Substitutions in a minibinder against a DUF371 domain-containing protein

The surface this binder covers on its target, a DUF371 domain-containing protein, consists mostly of loops, with a few strand residues, and mixes charged, polar and nonpolar side chains. The binder is a helical miniprotein of 76 residues. All structures and binding outcomes here are computed predictions, and none comes from an experiment.

Target sequence: MSDPTTTSDGGERKDDIDERERTLEEIIHARGHENVSAEHASTFEVSTDDFLTPAGDCILAIEADRAPADFDPEFVAACQQRDATITVTLEADGHRDSVRGRGDPELEFSSERSAVGRTSEYVDERTIALESEHAAEGFDRDLVDSLAAGADVTVTITVSVDD

Starting binder sequence: NKEELKNLSPEDKKIYKIIIELWEEYKKAKKKGDIKKIEEIIKELDKLEKKVENDELKKLIFQLKEQAEDTIKELR

Co-folded model of the target and the binder:
Amino acid sequence: MSDPTTTSDGGERKDDIDERERTLEEIIHARGHENVSAEHASTFEVSTDDFLTPAGDCILAIEADRAPADFDPEFVAACQQRDATITVTLEADGHRDSVRGRGDPELEFSSERSAVGRTSEYVDERTIALESEHAAEGFDRDLVDSLAAGADVTVTITVSVDD
Amino acid sequence: NKEELKNLSPEDKKIYKIIIELWEEYKKAKKKGDIKKIEEIIKELDKLEKKVENDELKKLIFQLKEQAEDTIKELR
């Protein structure tokens, strides 16, 4: 069912295929920490933990107010579709960066602790996106500097599916 | 925090040095995909976790173990 809250009327597309996309989102508010380095090559993570050591080089943000287990069932169901595109966007201090990955029927969204995007296809209770185009190391360095300064960060997870 | 790491007990200073050495060994084992070595490093970190008193070192060991466990999962 199409989302009536789509505000753009601008569909002047004259393709021979009528495109209908559903887009849903979940928002997490968190903050950076002095030990944010964002150097991990295969994952990135947003955690509800209240601490971060230098060993946590995939962790971009801590003190998240929500975890995957808190997400709306309709959002989760969309992420579990094989052809879903999942985009994770971080914004802090006016710096913004995004990364794309895919959904999968095996995604669980059951962790109460943290959300993890992965460049691999490994799934556990924390995993929110697979085959992510990059991991922590790929995020914009001005954004990472703001996170390392302890800035408040808004994490927006957007899922898009055709149907 | 940094200040708590400066005031480690003599025993915790020895443990901290060992943690740093294990961390370097972990990075090398990760590059080689040496799961057996990573498992050995996790066991050594478990032993240190039981001995350490300083809270910041406990957090460091915990997160290093989590990183190592995730690496094993992705390598298998």

Each candidate is made from the best design so far, called the parent, and compared with it. Substitutions are always in the binder.

Binder F62, in helix 3, rests against target F51 and R113. Does predicted binding survive F62L intact?

Result: No, it weakens. Leucine only grazes those two residues, which suggests that the larger, flat ring is needed to lie against them.

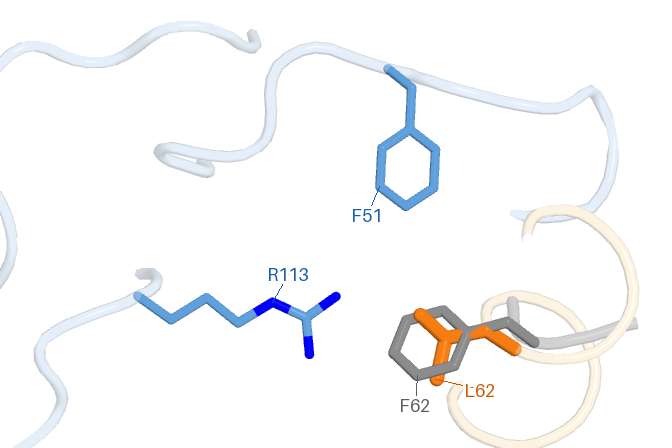
F62L beside target F51 and R113, with the old side chain gray, the new one orange and target residues blue. Throughout, dashed lines are the polar contacts of just the one model drawn; only those that persist from model to model count as bonds in the text.

In helix 3, binder K59 contacts target F51, and binder K73 contacts target Y122. If the binder carried K59I and K73E, would its predicted binding get stronger?

Result: No, it would weaken instead. Both contacts persist, and the isoleucine adds target T53. The contacts do not explain the loss, and neither substitution can be blamed alone.

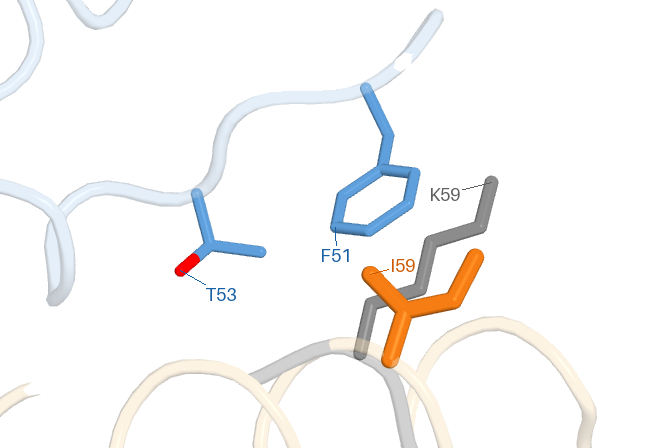
K59I with target F51 and T53.

Binder W23, in helix 1, lies against target P54 and A55. Would W23I be expected to raise or lower binding?

Result: Lower it, most likely, so the starting design remains the parent. Isoleucine only brushes target A55, and binder F62 loses its contact with target F51. This parent probably has too little other support to absorb those losses.

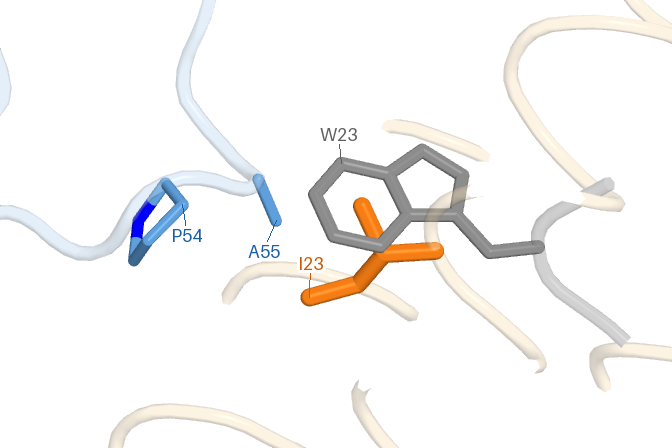
W23I with target P54 and A55.

Binder K30, in helix 1, grazes target H40, while binder E56, in helix 3, makes no lasting contact. True or false: K30R with E56Y weakens predicted binding.

Result: False, it becomes far stronger, and this candidate is the new parent. The arginine lies against target H40, hydrogen bonds to it and forms a salt bridge with target D57. The tyrosine lightly touches target N35, T53 and P54. Arginine's broad, charged tip plausibly helps by engaging two partners at once, but the gain belongs to the pair of substitutions.

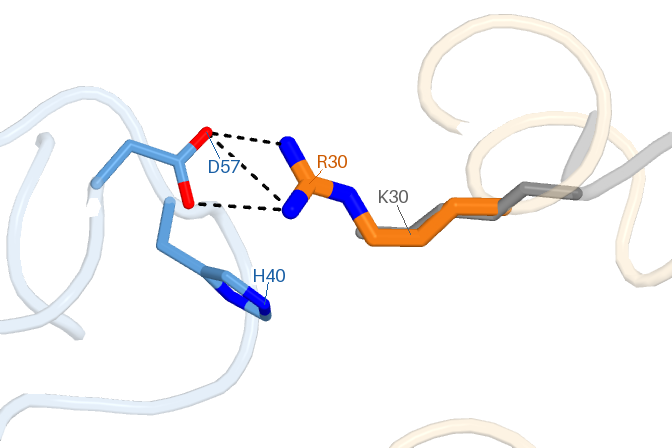
K30R with target H40 and D57.

Binder Y56 sits lightly on target N35, T53 and P54. Which better describes the Y56F candidate: a stronger predicted binder than the parent, or a weaker one?

Result: Neither; it is about equivalent, and tyrosine stays. Phenylalanine settles against target T53, and the hydroxyl appears dispensable.

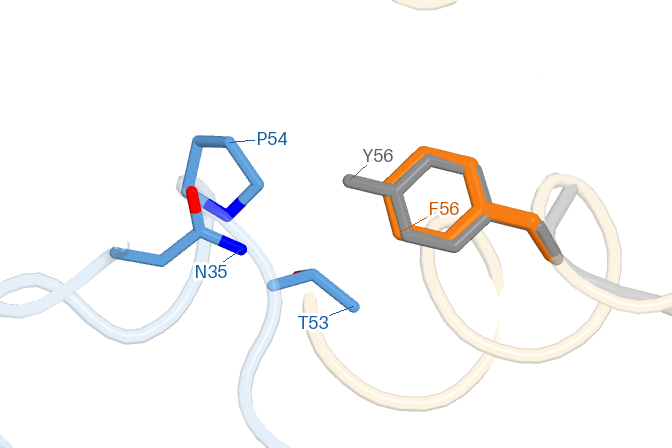
Y56F with target N35, T53 and P54.

Binder R30 engages target H40 and D57, and binder Y56 skims target N35, T53 and P54. Is R30M with Y56S bad news for predicted binding?

Result: Yes, very bad news, and the parent stands. Neither new side chain keeps a lasting contact. Methionine cannot form the salt bridge and serine has little reach, both plausible causes, though their shares are unknown.

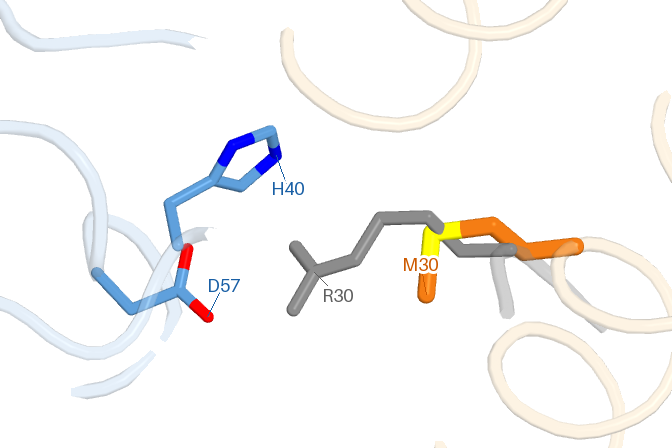
R30M with target H40 and D57.

Binder L60, in helix 3, contacts target T53. Does predicted binding survive L60Y intact?

Result: Yes, and it improves, making this candidate the parent. Tyrosine spans target T53, P54 and A55, and binder Q63 gains a hydrogen bond to the backbone of target G56. The broad ring probably covers this loop of small residues more fully than leucine does.

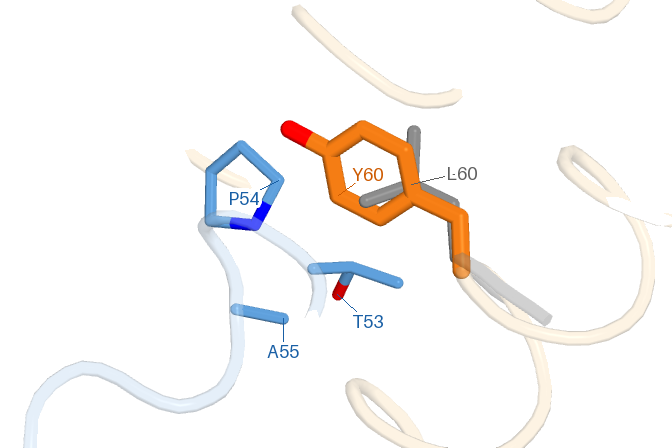
L60Y with target T53, P54 and A55.

Binder Y60 now covers target T53, P54 and A55. If the binder carried Y60Q, would its modelled binding get stronger?

Result: No, it would weaken, so tyrosine is kept. Glutamine, like leucine, contacts only target T53, supporting the inference that wider coverage of the loop matters.

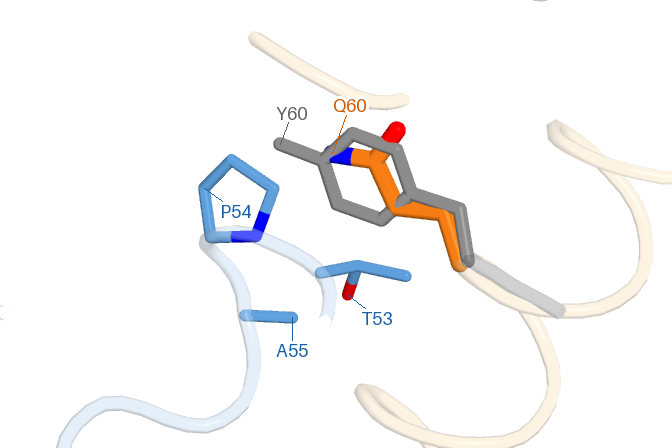
Y60Q with target T53, P54 and A55.

In helix 1, binder W23 now meets target P54, A55 and D57, while binder K31 has no stable partner on the target. Would W23L with K31A be expected to raise or lower binding?

Result: Neither; binding would likely be unchanged, and the parent is retained. Leucine keeps target P54 and A55, and alanine makes no lasting contact. This parent may depend less on tryptophan than the starting design does.

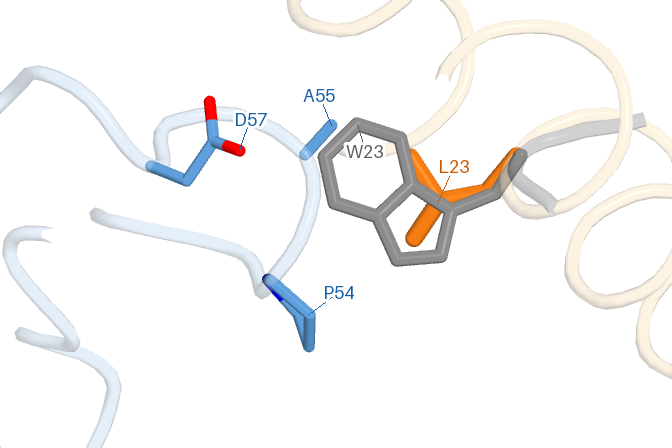
W23L with target P54, A55 and D57.

Binder E74, in helix 3, hydrogen bonds to target S42 and S120, forms a salt bridge with target R118 and rests on target Y122. True or false: E74T weakens predicted binding.

Result: False; it barely shifts, and glutamate stays. Threonine only brushes target R118 and Y122. The lost polar bonds may be worth little more than the bonds these groups can make with water.

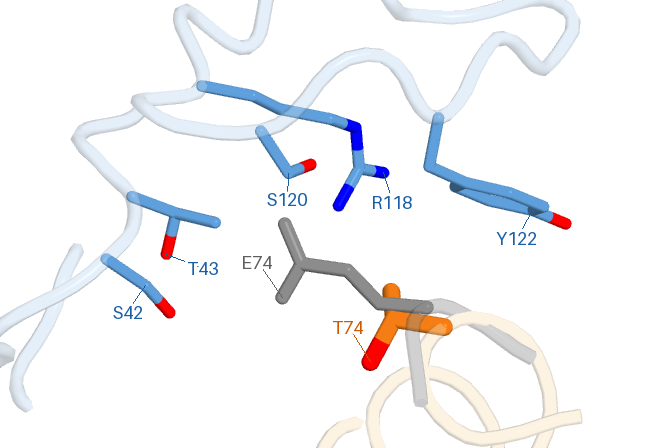
E74T with target S42, T43, R118, S120 and Y122.

Binder K73 leans on target Y122. Is the K73F candidate predicted to be a stronger binder than the parent, or a weaker one?

Result: Neither; it is comparable and is not carried forward. Phenylalanine meets the same tyrosine, apparently doing no more than lysine's hydrocarbon stem.

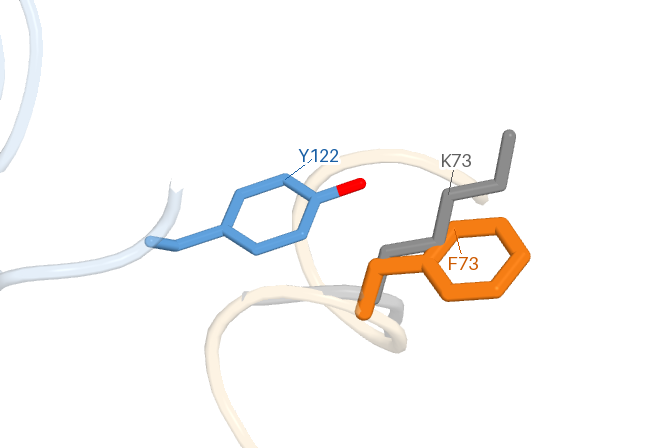
K73F with target Y122.

Binder N1, in a loop at the start of the chain, grazes target E34. Is N1S bad news for predicted binding?

Result: No, neither good nor bad, and asparagine remains. Serine makes the same faint contact, so this position probably contributes little.

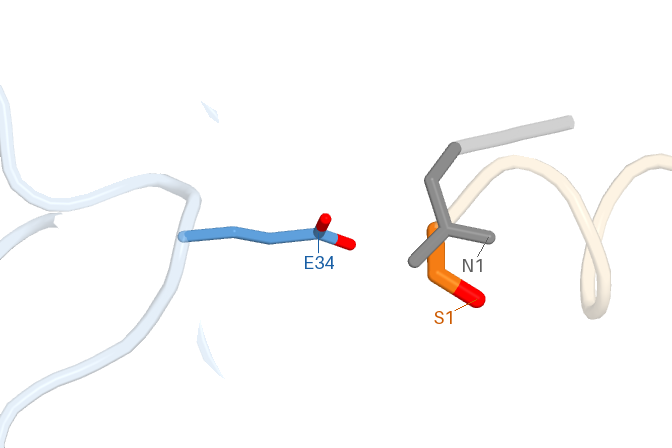
N1S with target E34.

Binder W23 contacts target P54, A55 and D57, and binder K27, a turn along helix 1, just reaches that aspartate. Does predicted binding survive W23A with K27R?

Result: Yes, essentially intact, and the parent is unchanged. Alanine has no lasting contact, while arginine brushes target P54 and D57. The rest of the interface may now suffice, although compensation by the arginine cannot be excluded.

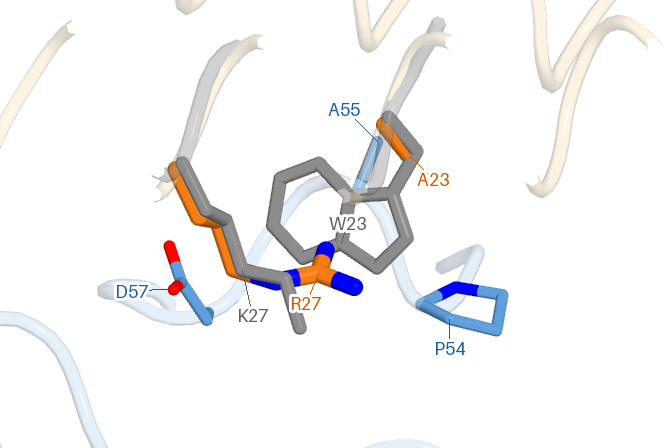
W23A and K27R with target P54, A55 and D57.

Binder Q67, in helix 3, lightly touches target E45, A55, C58 and I59, while binder W23 covers target P54, A55 and D57. If the binder carried W23I and Q67M, would its predicted binding get stronger?

Result: No, it would stay about the same, and neither is adopted. Isoleucine contacts target P54 and A55, and methionine nestles against target A55, G56 and C58. The contrast with W23I in the starting design could reflect the improved parent or help from methionine.

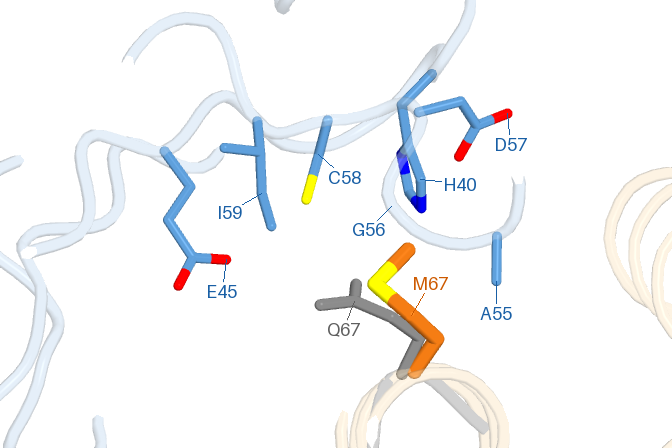
Q67M with target H40, E45, A55, G56, D57, C58 and I59.

The double ring of binder W23 lies across target P54, A55 and D57. Would W23F alone be expected to raise or lower binding?

Result: Neither, most likely, so tryptophan stays. Phenylalanine keeps target P54 and A55 but gives up D57, suggesting that this last contact adds little.

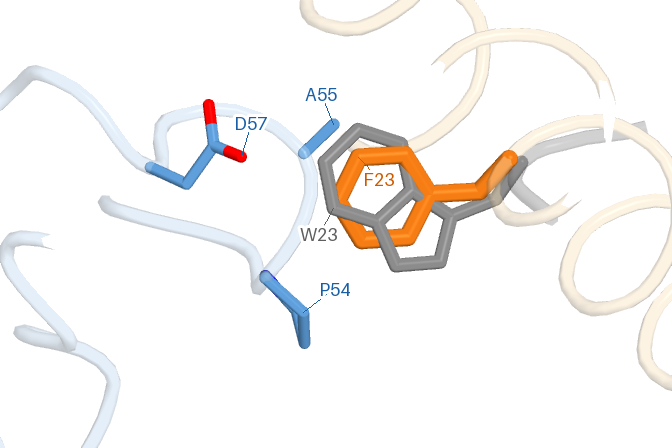
W23F with target P54, A55 and D57.

Binder Q63, in helix 3, contacts target F51, A55 and G56, and hydrogen bonds to the target's T53 side chain and the backbone of T53 and G56. True or false: Q63L weakens predicted binding.

Result: False; it hardly moves, and glutamine is kept. Leucine fits against target F51, L52, T53 and A55, while binder Q67 gains hydrogen bonds to target H40 and the backbone of target A55. These gains may offset the lost bonds.

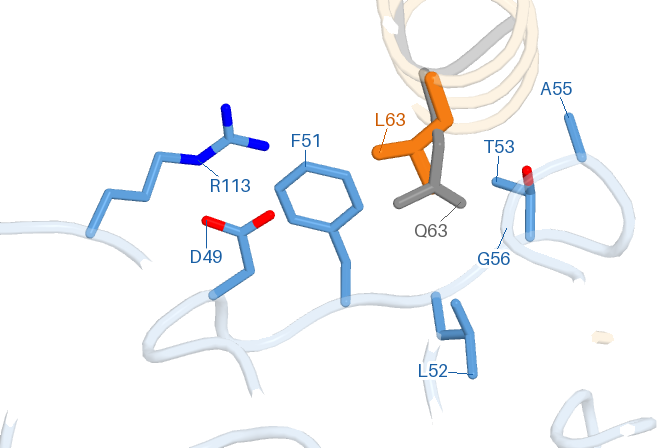
Q63L with target D49, F51, L52, T53, A55, G56 and R113.

The best design overall carries K30R, E56Y and L60Y. Its interface is modelled with confidence, and it is predicted to bind far better than the start.

Final binder sequence: NKEELKNLSPEDKKIYKIIIELWEEYKKARKKGDIKKIEEIIKELDKLEKKVENDYLKKYIFQLKEQAEDTIKELR

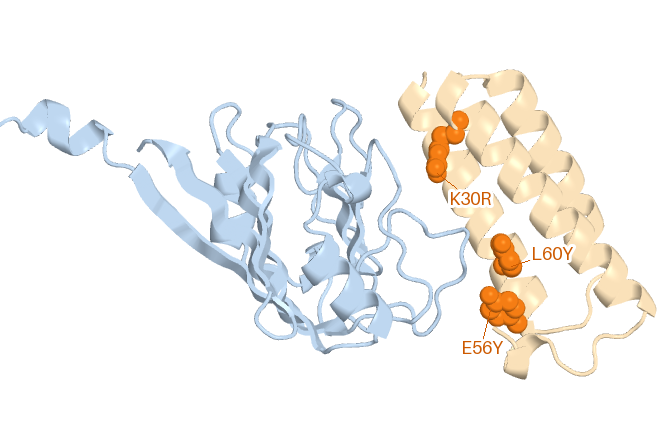
The final complex, with the target pale blue, the binder pale orange and side chains that differ from the start as orange spheres.

The predictions favor a binder that covers the target loop from F51 to D57 and reaches target H40. On the binder, that means tyrosine at 60 across target T53, P54 and A55, and phenylalanine at 62 against target F51 and R113. They also favor arginine at 30, bridging target H40 and D57, together with an aromatic ring at 56, though those two contributions are not separated.

Binder position 23 matters in the starting design but accepts smaller side chains in the improved one, mostly alongside other substitutions. Position 63 takes glutamine or leucine, and the single substitutions at 1, 73 and 74 change little. The predictions argue against leucine at 62, leucine or glutamine at 60, K59I combined with K73E and, most strongly, losing the arginine at 30 and the ring at 56 together.